User: A glutamine on a short loop between helices of Protein HipA sits where the heavy and light chains of this antibody Fv meet.

The target sequence is: MNMPNELNTRSERVVEEIRAEMARQQITVDALSEQSGIPISTLRRSVKGHRPFTINELFVITRLLDTTVVKIIQRTEDRLAA

The starting design is: VH: QVQLQESGPGLVKPSETLSLTCTVSGGSINNSDYNWGWIRQPPGKGLEWIGSITSEGKTFYNPSLKSRVTISVDTSKNQFSLKMNSMTAADTAVYYCAREEIKLLEDLGGMYVNHIDYWGQGTLVTVSS VL: QSALTQPPSVSGAPGQRVAISCTGSSADIDPGEFVHWYQQLPRTAPKLLIYGNSVRASGVPDRFSGSQSGTSASLVITGLQPEDEADYFCQSLASNPRSQVFGTGTKVTVL

In silico complex, binder last:
Amino acid sequence: MNMPNELNTRSERVVEEIRAEMARQQITVDALSEQSGIPISTLRRSVKGHRPFTINELFVITRLLDTTVVKIIQRTEDRLAA
Amino acid sequence: QVQLQESGPGLVKPSETLSLTCTVSGGSINNSDYNWGWIRQPPGKGLEWIGSITSEGKTFYNPSLKSRVTISVDTSKNQFSLKMNSMTAADTAVYYCAREEIKLLEDLGGMYVNHIDYWGQGTLVTVSS
Amino acid sequence: QSALTQPPSVSGAPGQRVAISCTGSSADIDPGEFVHWYQQLPRTAPKLLIYGNSVRASGVPDRFSGSQSGTSASLVITGLQPEDEADYFCQSLASNPRSQVFGTGTKVTVL
């Protein structure tokens, strides 16, 4: 049964894509915390993959990154297919 | 190998607009792994970031310059450009174009960085009456 | 006019060790952001030396190393060579507004 392993892998890849977009958009964790209202310690844990993003957090963060949850998921799927 | 080449006038009169173009060869400008930047260096002085543009056209500017700077991309020519209005003698500098790599750090838990991996040769722009 | 603070110059004899500090002033550098280093040989364009605090760019000798702690970073050159005589600049990311910030630059002189 590989279900838990696949879930962790895909979740990690989504977070990696968020990190890539943060680098592309030149936004720091501090700035993202301030603009999103997510506490800095909570956001740092999620960006490092130690705490999952909630769905609501993903919608807020992707809007601040001038993108969408759909685009982030699509880039994640495209990277996994390669 | 990717190469960046600045082109434009070497002499600009005070109050006029500087227009520079960077031609990218050996790689496509339309690639989300890269942003494209302009940096300047007054003679004998340090480096100053002017601004950057993503492959999708989003721009970021140095706050001290933002009111007079426009950066644009032309994917059909594989070029990106800098326009800087209201030039003064203080703007005399070598102007560099640069490729900014969005890079995965393999040993740091999948963290990403944005750094300059290639610089153009630079072009001196002198602002003089 | 944000800038990362570096010493204006450092010097050493061939074979010696020099270190270059890079520190954020005020709110110029975000804690936990990565620092990159560029080498500029006389009358040439800068080249990438180290990125992500400590990762050497392709072709950079092992005698160059980088580290970061808090809002401060360090570039160390061991076994100093005459060809290392250059200007060195750090770079990082400022939070607000989103901007790239270079260090003030350090001239390394080989005695």

What surrounds that glutamine?

Expert: Target Q26 lies against heavy-chain F60 and light-chain L93 and hydrogen-bonds to light-chain Q100, numbering sequentially along each chain. The heavy chain covers the preceding target helix, from E16 to Q25, while the light chain reaches target T28 and D30. All structures and outcomes here come from comparing predicted interfaces, not from measurement. Each variant is judged against the parent, the best design so far.

User: Does the variant with heavy-chain I102M, G110S and V113L still hold onto the target as well as before?

Expert: No, it is predicted to hold on far less well. In the parent, heavy-chain I102 rests against target A23 and R24, the G110 backbone hydrogen-bonds to target R19, and V113 grazes target A23. The variant cannot be placed reliably on the target, so its contacts are unknown and no single edit can be blamed.

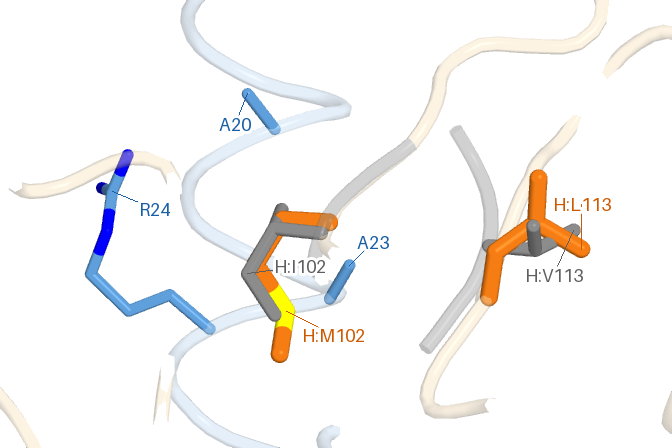
Heavy-chain I102M and V113L near target A20, A23 and R24, with old side chains gray, new ones orange and target residues blue. These views use one predicted model apiece and draw its polar contacts as dashes; the text counts only contacts that most of the models share.

User: Does binding get worse or better with heavy-chain S32R?

Expert: Better, by the prediction. This CDR-H1 position keeps its backbone hydrogen bond to target R24, while arginine adds a salt bridge to target E21 and lies along target R24 and R75. Those gains apparently outweigh having positive neighbors. The edit is carried forward.

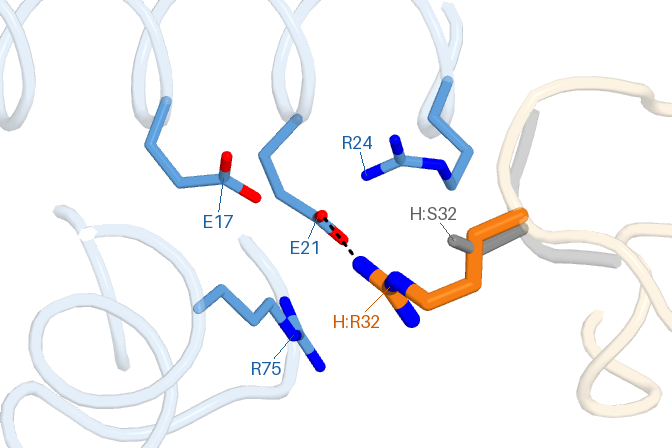
Heavy-chain S32R with target E21, R24 and R75.

User: Does heavy-chain Y112Q undermine what the parent already does well?

Expert: Yes, it undermines the modelled binding. Both side chains at this CDR-H3 position touch target R19 and A20, and glutamine adds a hydrogen bond to the target E16 backbone. The broad tyrosine ring probably covers the helix better than a flexible amide does.

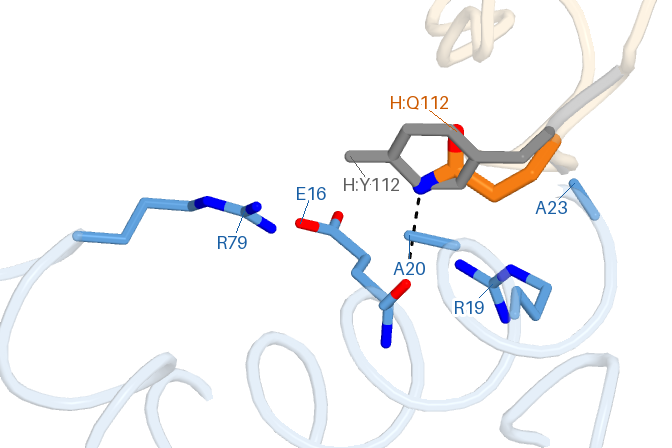
Heavy-chain Y112Q with target E16, R19 and A20.

User: Identify the impact of heavy-chain R32Q, E56D and M111F on binding strength.

Expert: Predicted binding strength decreases. Glutamine keeps the backbone bond to target R24 but loses the salt bridge to target E21 and the packing arginine supplies. The shorter aspartate gives up a faint contact with target R75, and phenylalanine meets target K48 instead of R19 and V47. Losing arginine is a plausible cause, though the edits are not separated.

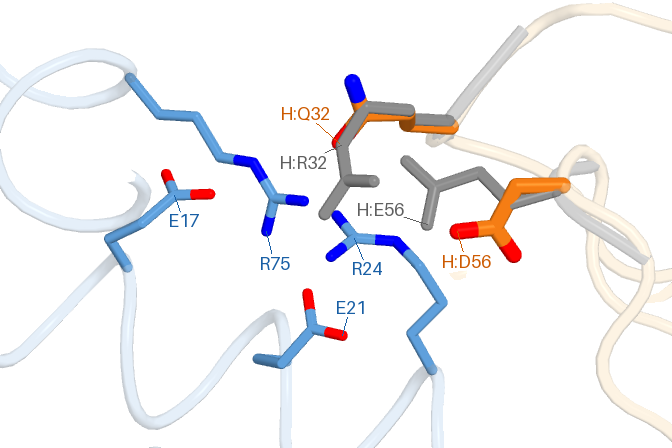
Heavy-chain R32Q and E56D with target E21, R24 and R75.

User: Which direction does affinity move with heavy-chain F60L?

Expert: Computed affinity stays about where it is, so the parent stands. Leucine in CDR-H2 covers target Q25 and Q26 as phenylalanine does, suggesting the ring is dispensable. Heavy-chain E100 gains a hydrogen bond to target Q26, while light-chain R98 stops packing against it.

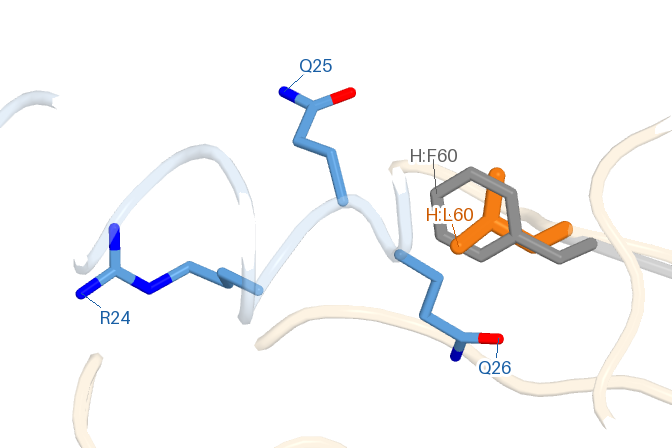
Heavy-chain F60L with target R24, Q25 and Q26.

User: Does the light-chain P31I variant hold on as well as the parent?

Expert: Yes, and it is predicted to hold even better, so the edit is kept. Neither residue at this CDR-L1 position makes lasting contact with the target, although neighboring light-chain D30 stops pressing against target D30. The contacts do not clearly explain the gain.

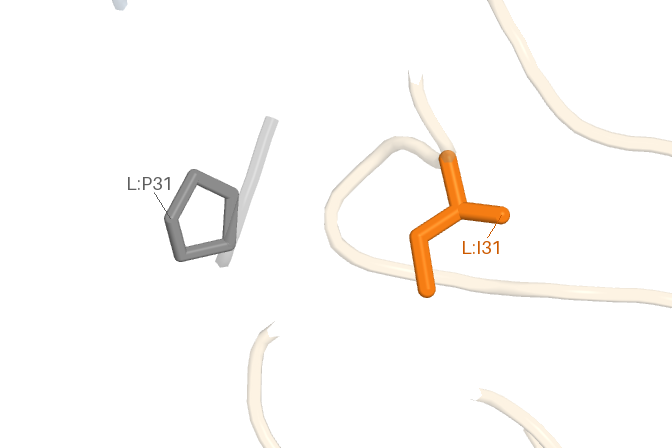
Light-chain P31I, with the old binder laid onto the new pose and no target residue close enough to draw.

User: Is binding worse or better with heavy-chain R32S?

Expert: Worse, the prediction says. Returning to serine preserves the backbone bond to target R24 but removes the salt bridge to target E21 and the packing along target R24 and R75. This supports crediting the arginine side chain, which stays.

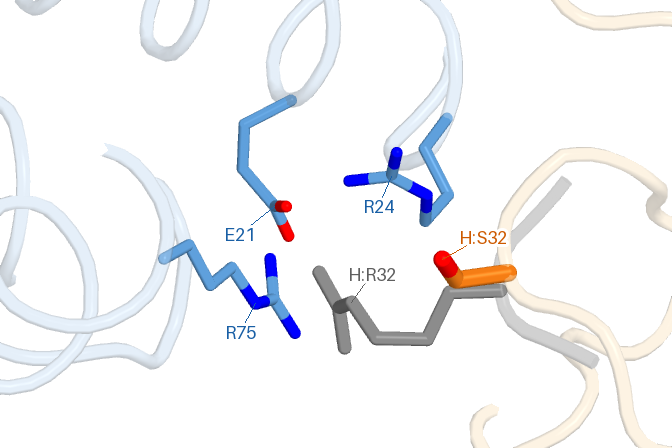
Heavy-chain R32S with target E21, R24 and R75.

User: Does heavy-chain Y112Q undermine the parent now that it carries light-chain I31?

Expert: Yes, predicted binding suffers again. Glutamine still touches target R19 and A20 and bonds to the target E16 backbone, and this time heavy-chain R32 also loses its salt bridge to target E21. The new hydrogen bond again seems a poor exchange for the ring.

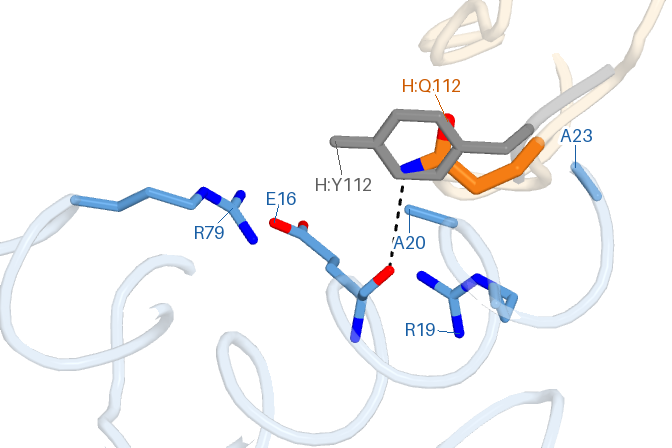
Heavy-chain Y112Q with target E16, R19 and A20.

User: What is the impact of heavy-chain K58H and Y112M together with light-chain S95N?

Expert: Modelled binding strength decreases. In CDR-H2, lysine forms a salt bridge with target D66 and a hydrogen bond to target Q25. Histidine, usually uncharged, touches and hydrogen-bonds to target D66 but loses both the bridge and target Q25. Methionine keeps contact with target R19 and A20, and asparagine keeps the bond to target T28. The lost charge or the lost ring could be responsible.

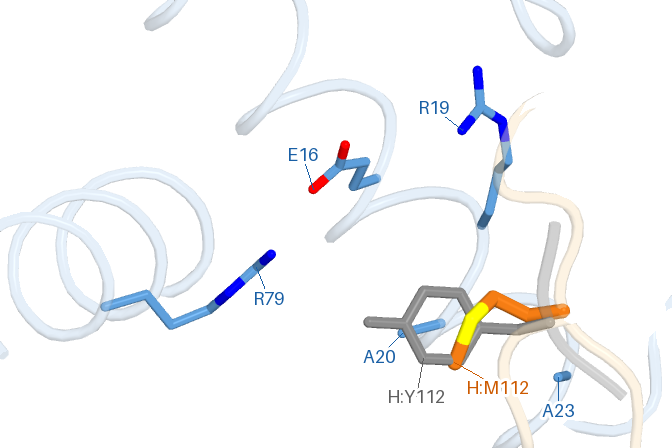
Heavy-chain Y112M with target E16, R19 and A20.

User: Which way does affinity move with heavy-chain L104R?

Expert: Upward, as computed. Leucine in CDR-H3 has no settled partner on the target, whereas arginine forms a salt bridge with target E16. A long, positive side chain seems to suit this acidic spot on the helix. The variant becomes the parent.

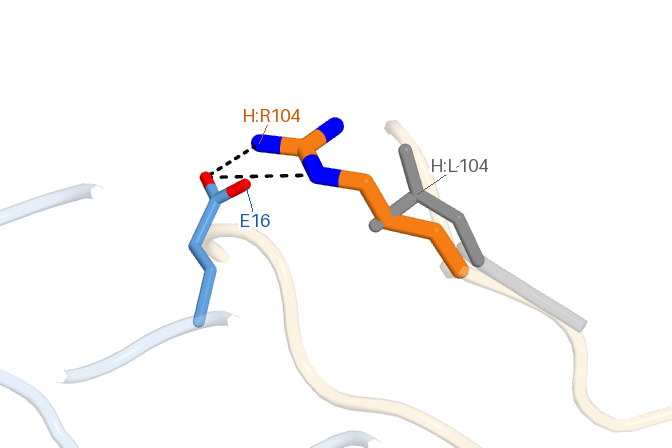
Heavy-chain L104R with target E16.

User: Does the heavy-chain E100Q variant still hold on as well?

Expert: Yes, about as well in the prediction, and the parent is unchanged. Glutamate in CDR-H3 only brushes target Q26, and glutamine hydrogen-bonds to it. Heavy-chain K58 meanwhile loses its packing against target Q25, which may offset the gain.

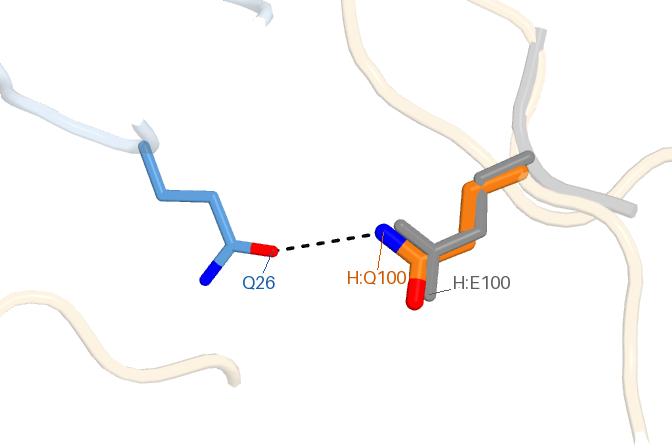
Heavy-chain E100Q with target Q26.

User: Does binding get worse or better with light-chain G32D?

Expert: Most likely neither, going by the prediction. Glycine in CDR-L1 makes no persistent contact, while aspartate lies against target V29 and R44 and forms a salt bridge with the latter. Light-chain E33 also gains a hydrogen bond to the target V29 backbone. The contacts do not explain why this brings no benefit, and the parent stays.

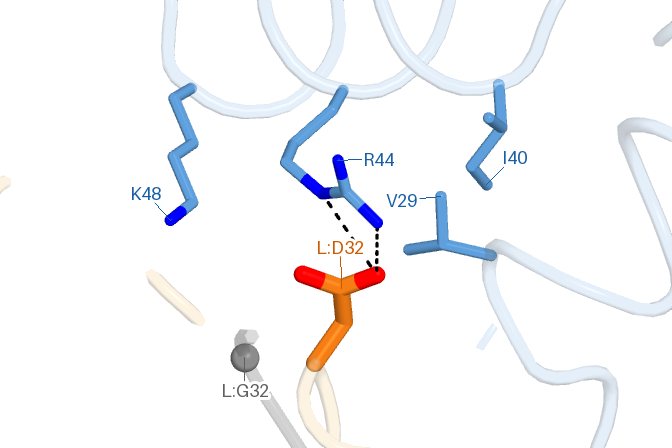
Light-chain G32D with target V29, I40, R44 and K48.

User: Does combining heavy-chain H115V with light-chain D30N and G32D undermine the parent?

Expert: No, it builds on the parent's predicted binding, and all three edits are carried forward. Light-chain D30 sits near the like charge of target D30, and asparagine replaces that pairing with a hydrogen bond. Light-chain D32 again meets target V29 and bridges to target R44, though it also lies near target D30, and light-chain E33 bonds to the target V29 backbone.

Heavy-chain position 115 has no stable target contact either way. Heavy-chain K58 loses packing against target Q25, and heavy-chain N114 loses its bond to the target A23 backbone. Since light-chain G32D alone changes little, relief of repulsion is a reasonable explanation, but no variant isolates it.

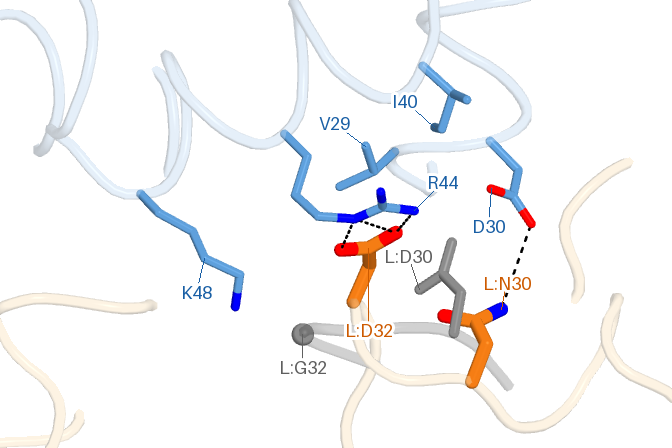
Light-chain G32D and D30N with target V29, D30 and R44.

User: Identify the impact of heavy-chain I102V on binding strength.

Expert: Predicted strength is essentially unaffected, so isoleucine stays. The smaller valine keeps target A20 and R24 but no longer reaches A23. Heavy-chain R32 loses its backbone bond to target R24, while heavy-chain E56 gains a salt bridge there and heavy-chain Y112 bonds to target E16. These shifts may balance.

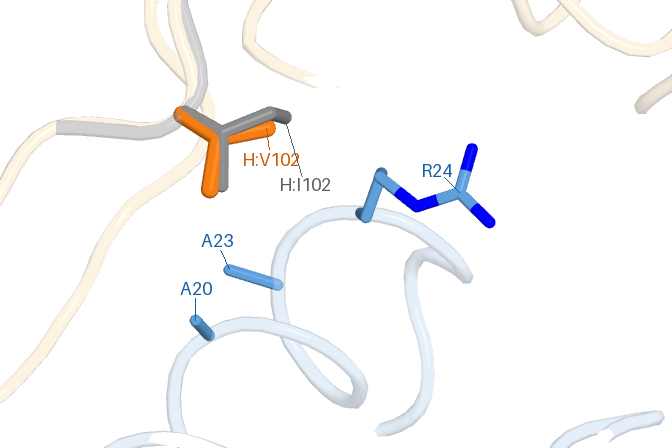
Heavy-chain I102V with target A20, A23 and R24.

User: Where does affinity go with light-chain R98H?

Expert: Nowhere much, as modelled. Arginine in CDR-L3 hydrogen-bonds to the backbone of target Q25 and L64 and lies across target Q26 and I27. Histidine confines itself to target Q26, touching it and bonding to its backbone. A new bond from heavy-chain E100 to target Q26 may help compensate. The edit is not kept.

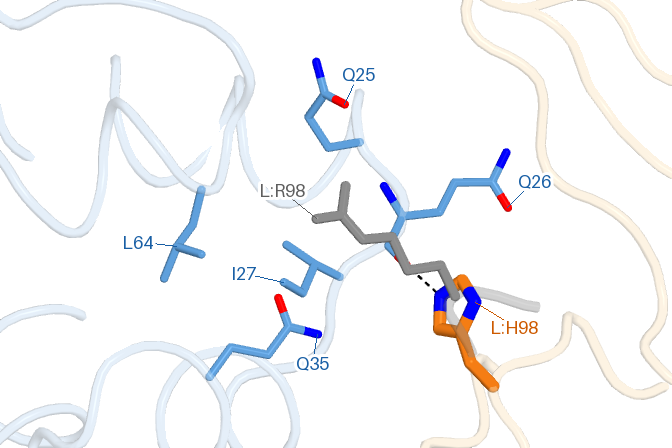
Light-chain R98H with target Q25, Q26, I27 and L64.

User: Does the light-chain R98F variant hold on as well as before?

Expert: Yes, it is expected to hold about as well, leaving the parent in place. Phenylalanine loses arginine's hydrogen bonds yet still covers target Q26 and I27. Together with histidine, this suggests that covering target Q26 matters more here than any particular bond.

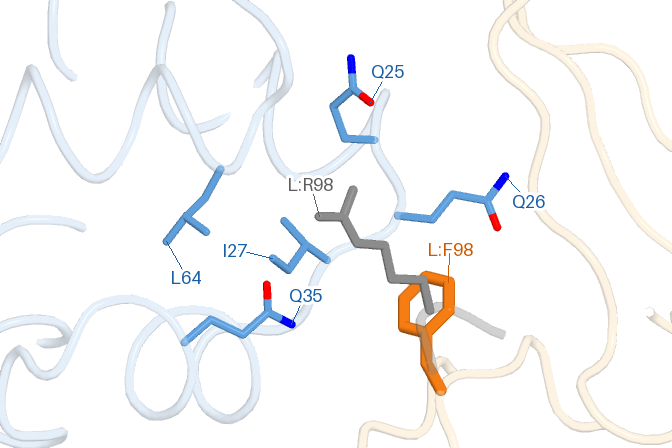
Light-chain R98F with target Q25, Q26, I27 and L64.

User: Does heavy-chain G110D undermine what the parent does well?

Expert: No, predicted binding keeps pace, though the edit is not adopted. The backbone bond to target R19 survives, but aspartate brings negative charge near target E16. Heavy-chain R104 loses its bridge to that glutamate, and heavy-chain G109 loses its backbone bond to target R19. Why these losses cost so little is unclear.

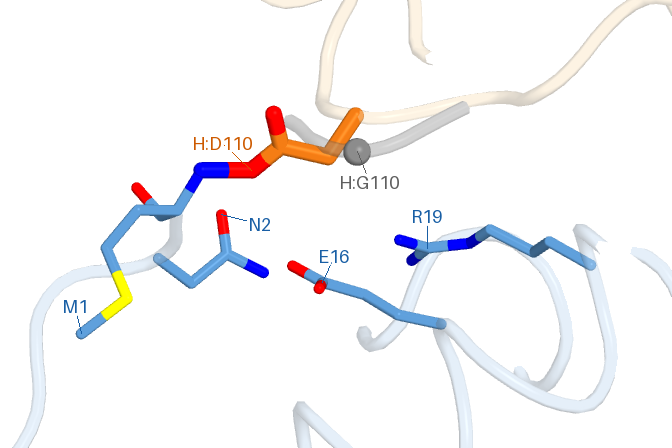
Heavy-chain G110D with target M1, N2, E16 and R19.

User: Is binding worse or better with light-chain S95M?

Expert: Most likely neither, as computed, so serine stays. This CDR-L3 position trades a hydrogen bond to target T28 for packing against target D30, A31 and E34, while heavy-chain S52 loses its bond to target Q26. The exchange appears roughly even.

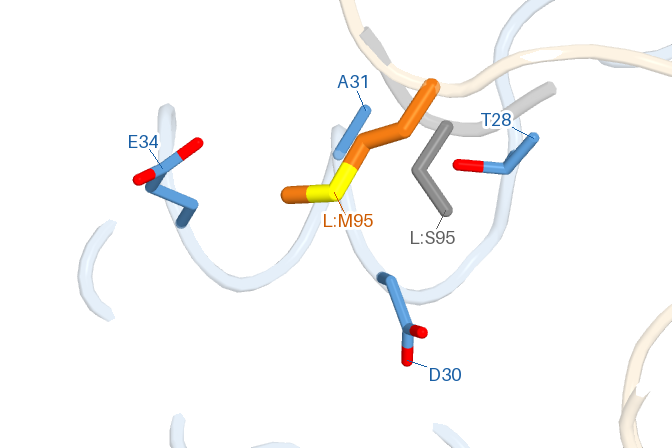
Light-chain S95M with target T28, D30, A31 and E34.

User: Which design is best overall?

Expert: The one carrying heavy-chain S32R, L104R and H115V with light-chain D30N, P31I and G32D. It is predicted to bind far better than the start, with a confidently modelled interface.

Its sequence is: VH: QVQLQESGPGLVKPSETLSLTCTVSGGSINNRDYNWGWIRQPPGKGLEWIGSITSEGKTFYNPSLKSRVTISVDTSKNQFSLKMNSMTAADTAVYYCAREEIKRLEDLGGMYVNVIDYWGQGTLVTVSS VL: QSALTQPPSVSGAPGQRVAISCTGSSADINIDEFVHWYQQLPRTAPKLLIYGNSVRASGVPDRFSGSQSGTSASLVITGLQPEDEADYFCQSLASNPRSQVFGTGTKVTVL

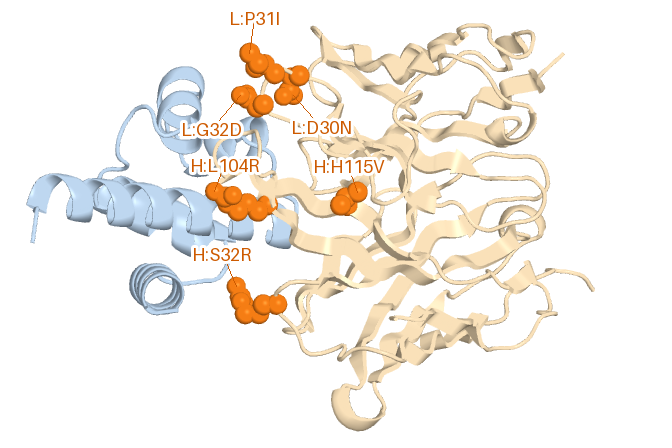
The whole final complex, with the target pale blue, the binder pale orange and side chains that differ from the start as orange spheres.

User: What does this target want from a binder?

Expert: Along the helix, the predictions favor arginines at heavy-chain 32 and 104, reaching target E21 and E16. They prefer tyrosine to glutamine at heavy-chain 112, over target R19 and A20, and accept either isoleucine or valine at heavy-chain 102.

Around target Q26, several side chains serve: phenylalanine or leucine at heavy-chain 60, and arginine, histidine or phenylalanine at light-chain 98. Lysine at heavy-chain 58 complements target D66, though its worth is not isolated.

Near target D30 and R44, the predictions favor neutral asparagine at light-chain 30 with aspartate at light-chain 32, as a set with heavy-chain V115. They also favor isoleucine over proline at light-chain 31, despite its lack of a steady contact.

They argue against serine or glutamine at heavy-chain 32, and most strongly against combining heavy-chain I102M, G110S and V113L. An added hydrogen bond or salt bridge does not always raise predicted affinity, so each is best weighed against what the surrounding interface gives up.